Client: What is the target, and how does the starting design sit on it?

The target, a signal transduction histidine kinase dimerisation/phosphoacceptor domain-containing protein from Candidatus Aeolococcaceae: MAEPPFQDGGDAPGGSAHLRHLAHELRQPLVVAVGYVSMLEDGSFGELPAEVRTVLRTVAERLDAMNGIIDDFAEGGEPAL

The starting design, a 90-residue minibinder: MSEEEEEEEEFEELMRRLMDNLKEIIDLLMENLAPPDIIEKFKKRVKKILEKASKEEENEGSSEEEVIDVIISLLAIIAEILKDYVKENQ

Predicted structure:
């Protein structure tokens, strides 16, 4: 008996590990993009025009939504350990 | 419907939602932050990424890994636009 039981909620054998791997790969470039937006928004490179700040806020919100979507996808199968 | 079909539908919805977010971000950045002289550079890269996705669909249909690669590539473009803006705002 080598295979774990299948569970509702998307925690399938192999499939759940595959989905977590895919989520990890997506988070890497996402963290980079969030980092640049955060540096721009916190004023590390000087004041920004109000129009640019509004755009960056929206971009940050979209990036955060993507983090949430990825988290929901990975968490649907329950976090390992 | 089987659970495998439900998982495929969930994956497709996840990818659609991520693509919708990416499309909005790229449009905003290209219209508001990218200098005109580099906009064409990013348009060509986005076009190549989307053409690659279409080509892979012709060969064997889309695989999950290939769809993920498209999203990763688009995220890299977003990060590059932001990085270039940081440099030019110096």
């Amino acid at each position: 008996m080598a295979e774990p039981p299948f569970q509702d909620g998307g925690d399938a054998p192999g499939g759940s590990a595959h989905l977590r791997h895919l989520a990890h790969e997506l988070r890497q470039p996402l963290v980079v993009a969030v980092g640049y937006v955060s540096m721009l928004e916190d004023g590390s490179f000087g004041e920004l025009p109000a129009e640019v700040r509004t755009v960056l806020r929206t971009v940050a919100e979209r990036l955060d939504a993507m983090n949430g979507i990825i988290d929901d996808f990975a968490e649907g199968g329950e976090p390992a350990l | 419907m089987s659970e495998e079909e439900e998982e495929e539908e969930e994956f497709e919805e996840l990818m659609r939602r991520l693509m919708d977010n990416l499309k909005e971000i790229i449009d905003l950045l290209m219209e508001n932050l990218a200098p005109p002289d580099i906009i064409e550079k990013f348009k060509k890269r986005v076009k190549k990424i989307l053409e690659k996705a279409s080509k892979e669909e012709e060969n064997e249909g889309s695989s999950e890994e290939e769809v993920i690669d498209v999203i990763i590539s688009l995220l890299a473009i977003i990060a590059e636009i932001l990085k270039d803006y940081v440099k030019e705002n110096q």

Consultant: The binder lays two helices against a largely helical, hydrophobic surface. Its first helix runs along the target from F73 past M66 to V52, while its third follows the target from H18 to L40 and the loop residue F45. Every structure and every effect on binding here is a computational call, based on how a predicted interface is judged, and none is measured.

Client: What does E7I do to the binder?

Consultant: It leaves the ranking about level. Neither glutamate nor isoleucine at this early position in the first helix holds a steady contact with the target.

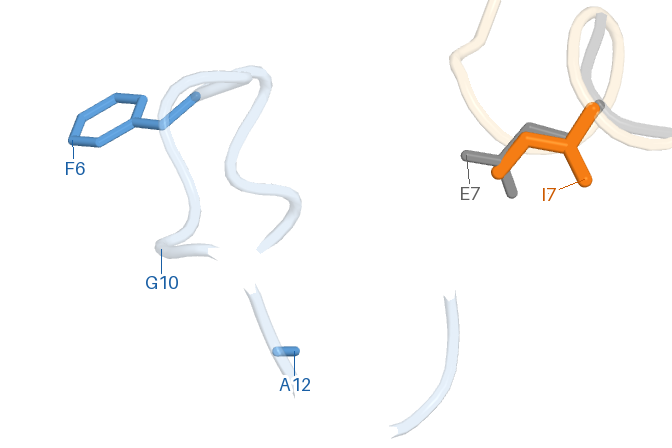
Binder mutation E7I with target F6, G10 and A12, showing the old side chain in gray, the new one in orange and target residues in blue. Dashes in these pictures mark polar contacts in a single prediction; only those that persist from model to model count as bonds in the text.

Client: And L18S, further along that helix?

Consultant: That is strongly disfavored by the calculation. The leucine packs against target M66, I69 and I70, whereas serine reaches only M66, and several neighboring contacts also fade. A small polar side chain probably leaves this hydrophobic patch underfilled, and a new hydrogen bond from binder N21 to the backbone of target R62 does not compensate.

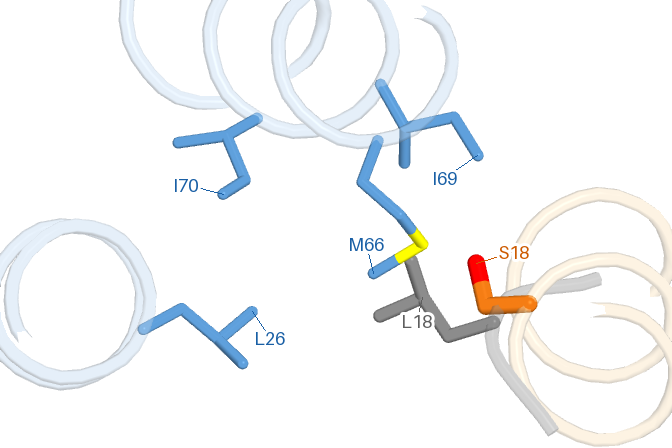
Mutation L18S with target L26, M66, I69 and I70.

Client: What about R17L, next door?

Consultant: It ranks about the same. Both side chains rest on target I69, which suggests that arginine's carbon stem serves as well as leucine and that the charge matters little.

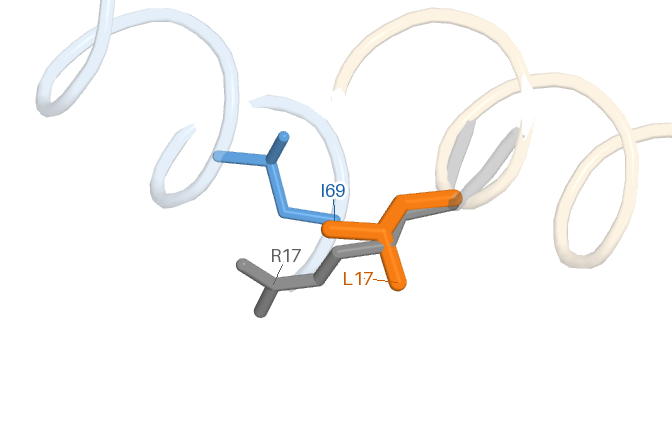
Mutation R17L with target I69.

Client: How does E3Q fare?

Consultant: The calculation is indifferent. Removing this charge near the binder's N-terminus alters a residue with no steady target contact before or after.

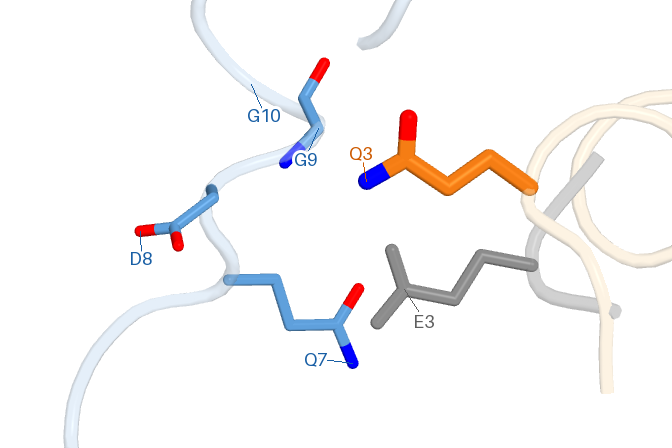
Mutation E3Q with target Q7, D8, G9 and G10, the old binder laid onto the new pose.

Client: What happens with L22K in the binder?

Consultant: It ranks far lower. The leucine lies against target M66 in the first helix's hydrophobic face, and with lysine there the complex cannot be placed with confidence. Burying a charge is a plausible cause, though there are no reliable new contacts to inspect.

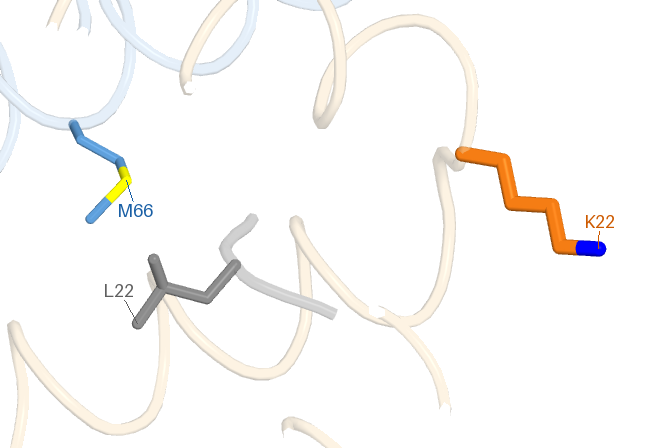
Mutation L22K with target M66, the variant laid onto the earlier design's pose.

Client: And L33N, at the far end of the first helix?

Consultant: The calculation disfavors it heavily. Leucine touches target V52 and V55, while asparagine keeps only V52, and binder L75 also loses target M66. Valines offer an amide no side-chain hydrogen bonds, so the polarity probably suits this spot poorly.

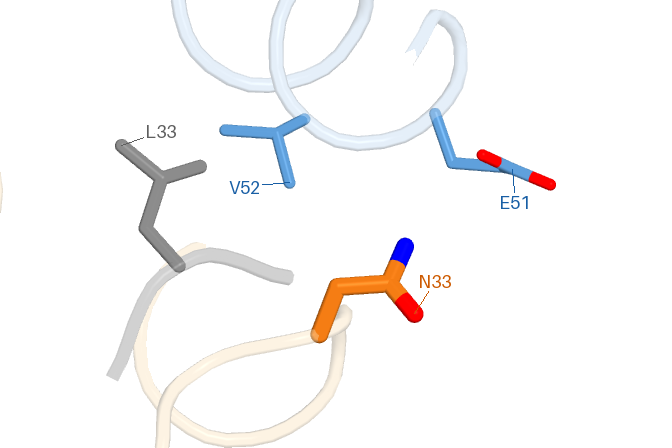
Mutation L33N with target E51 and V52, the old binder laid onto the new pose.

Client: What does I25Y give?

Consultant: A much lower rank. Isoleucine nestles among target V59, R62 and L63 in the middle of the interface, and the tyrosine variant has no dependable predicted arrangement. The ring may be too bulky for that space.

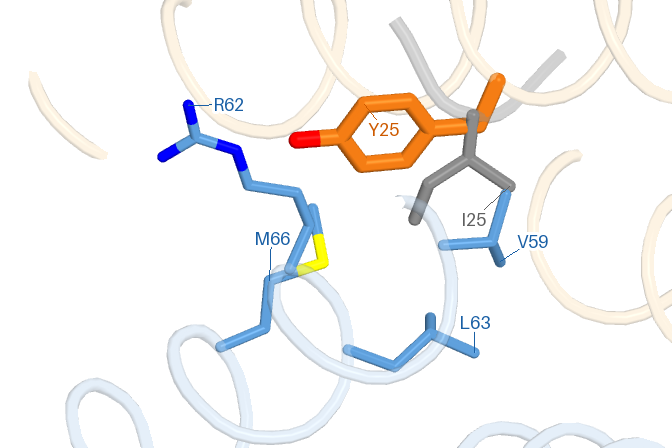
Mutation I25Y with target V59, R62, L63 and M66.

Client: Back at position 3, what about E3P?

Consultant: The ranking holds steady. Proline makes no lasting target contact either, and a helix generally accommodates it more easily in its first turn than in its middle.

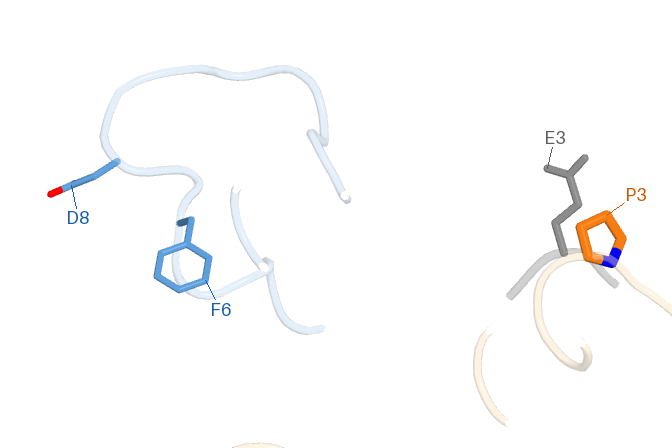
Mutation E3P with target F6 and D8.

Client: How about I68F, in the third helix?

Consultant: It ranks alongside the current lead, still the starting design. Isoleucine touches target L26, and phenylalanine extends that to target L22 and E25. There seems to be room for a ring, but broader contact brings no predicted gain.

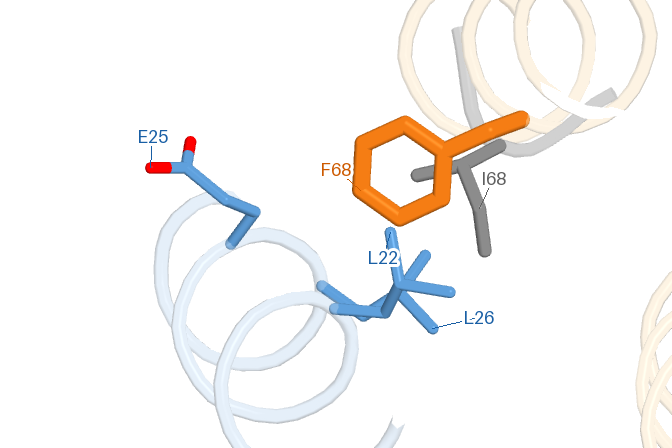
Mutation I68F with target L22, E25 and L26.

Client: And Q90S, at the binder's C-terminus?

Consultant: It is neither favored nor disfavored. Glutamine leans on target F45 and the shorter serine only grazes it, so this contact appears dispensable.

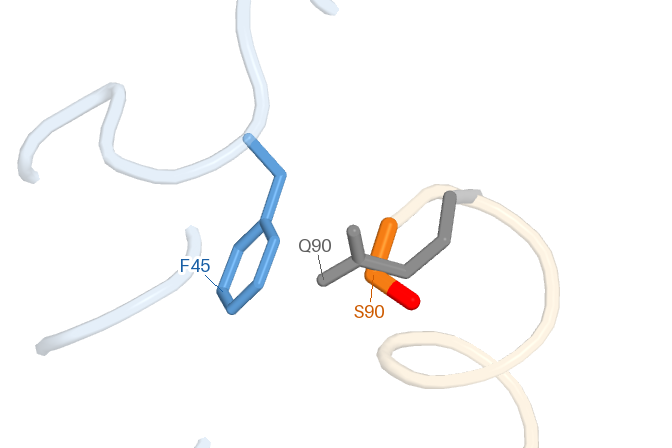
Mutation Q90S with target F45.

Client: What comes of L14Q, in the first helix?

Consultant: It ranks higher and becomes the current lead. Glutamine packs against target I69 and F73 just as leucine does, while binder M15 replaces binder F11 against F73. This end of the interface may suit a side chain that packs with its stem and turns a polar tip toward water, but the contacts alone do not explain the gain.

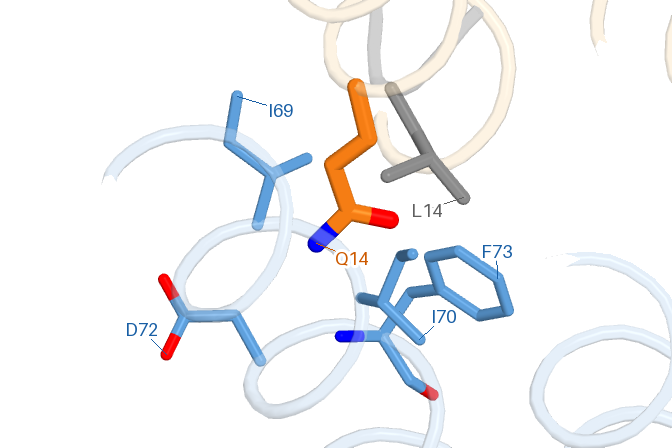
Mutation L14Q with target I69, I70, D72 and F73.

Client: With L14Q carried forward, what does Q90M do?

Consultant: The rank is essentially unchanged. Methionine meets target F45 as glutamine does, and making this terminal residue more hydrophobic earns nothing evident.

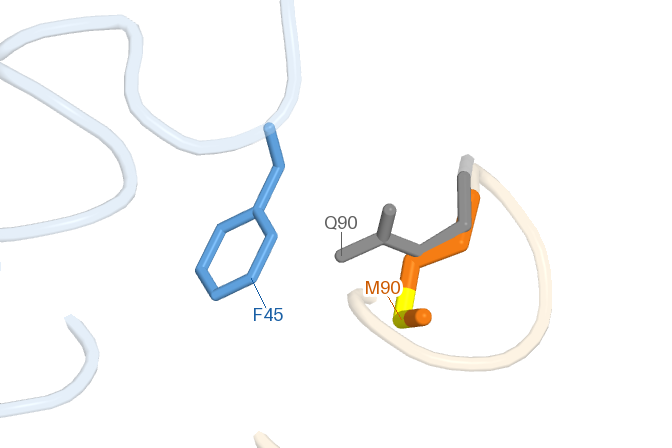
Mutation Q90M with target F45.

Client: What about R17H?

Consultant: The calculation shows no real preference. Histidine only brushes target I69, where arginine packs against it. Together with the leucine variant, this suggests that position 17 contributes little.

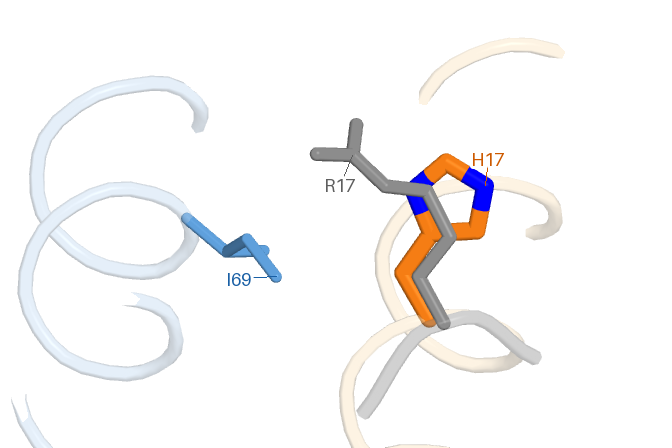
Mutation R17H with target I69.

Client: And E64D, in the third helix?

Consultant: It ties with the current lead. Aspartate is one carbon shorter but keeps the hydrogen bond to target H18, so either acid seems adequate.

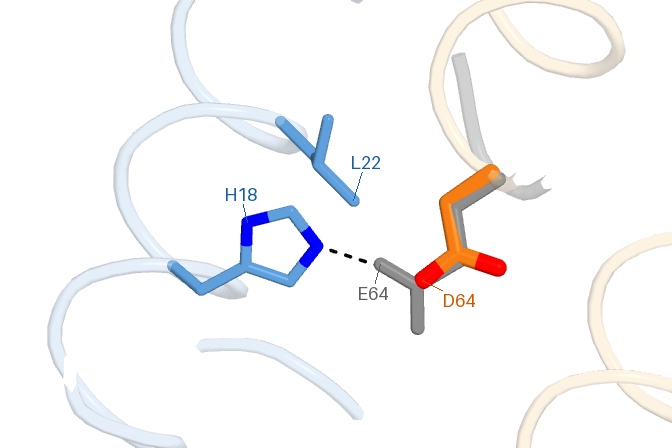
Mutation E64D with target H18 and L22.

Client: How does L29A turn out?

Consultant: It ranks about equally. Alanine gives up the leucine's contact with target V59, and binder L33 slips off target V52. Binder I25 and L28 also cover V59, which may be why the loss is tolerated.

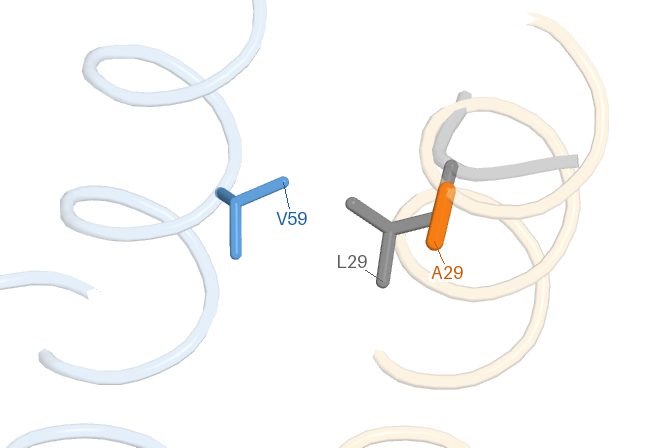
Mutation L29A with target V59.

Client: What does E7I do now that L14Q is present?

Consultant: Again the ranking hardly moves. Glutamate has no steady partner, and isoleucine just skims target L19, apparently too lightly to matter.

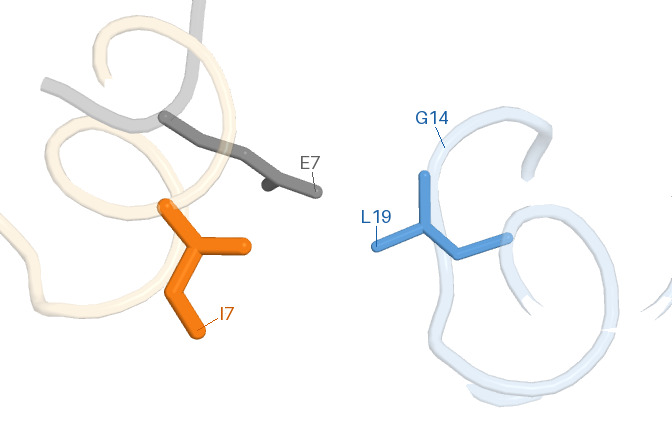
Mutation E7I with target G14 and L19.

Client: What about A79I, in the third helix?

Consultant: The calculation favors it, and it joins L14Q in the current lead. Alanine touches target V32 and A33; isoleucine keeps both and reaches P29 as well, while binder F11 returns to target F73. The larger hydrophobic side chain probably fills space that alanine leaves open over these compact residues.

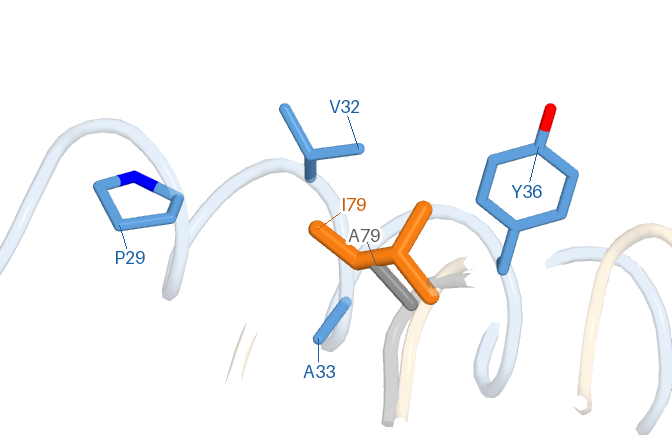
Mutation A79I with target P29, V32, A33 and Y36.

Client: And V86I, near the end of that helix?

Consultant: It makes no appreciable difference to the rank. Valine already contacts target Y36, L40 and F45, and the extra carbon finds no new partner.

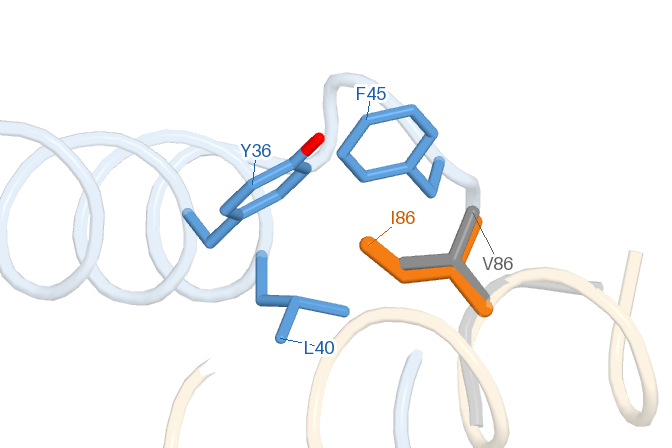
Mutation V86I with target Y36, L40 and F45.

Client: How does I72V compare?

Consultant: It ranks on a par with the current lead. Valine loses isoleucine's contact with target E25 but stays on P29, so the extra reach seems unnecessary.

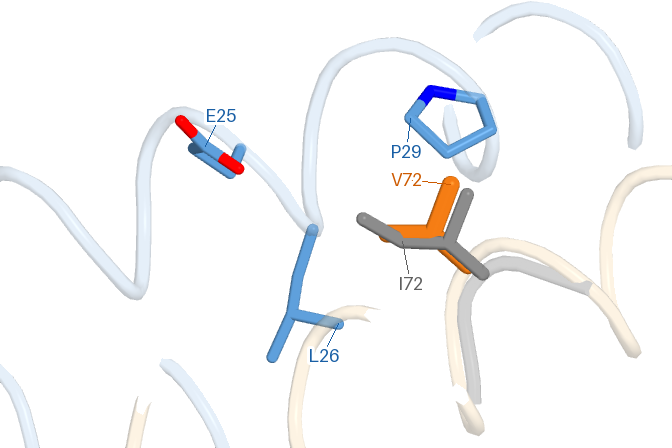
Mutation I72V with target E25, L26 and P29.

Client: Which design is best overall?

Consultant: The one carrying L14Q/A79I, which ranks far higher than the start and has a confidently predicted interface.

Its sequence: MSEEEEEEEEFEEQMRRLMDNLKEIIDLLMENLAPPDIIEKFKKRVKKILEKASKEEENEGSSEEEVIDVIISLLAIIIEILKDYVKENQ

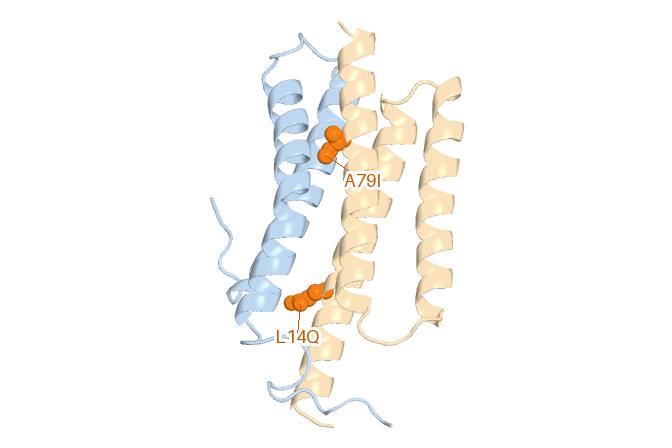
The whole final complex, with the target in pale blue, the binder in pale orange and the side chains that differ from the start as orange spheres.

Client: So what does this target want from a binder?

Consultant: The predictions favor well-fitted hydrophobic side chains along both helices. In the first, that means leucine at 18 and 22 against the target's M66 patch, isoleucine at 25 among target V59, R62 and L63, and leucine at 33 by target V52. At 14, beside target I69 and F73, they prefer glutamine to leucine.

In the third helix, they favor isoleucine over alanine at 79, above target P29, V32 and A33. Binder 68, 72 and 86 each accept more than one hydrophobic side chain, and either acid at 64 pairs with target H18. Binder L75, L82 and Y85 also line the modelled interface, though no variant probes them. Positions 3, 7, 17, 29 and 90 tolerate the substitutions tried.

For predicted binding, the things to avoid are a small polar residue at 18, a charge such as lysine at 22, a bulky ring at 25 and a polar side chain such as asparagine at 33.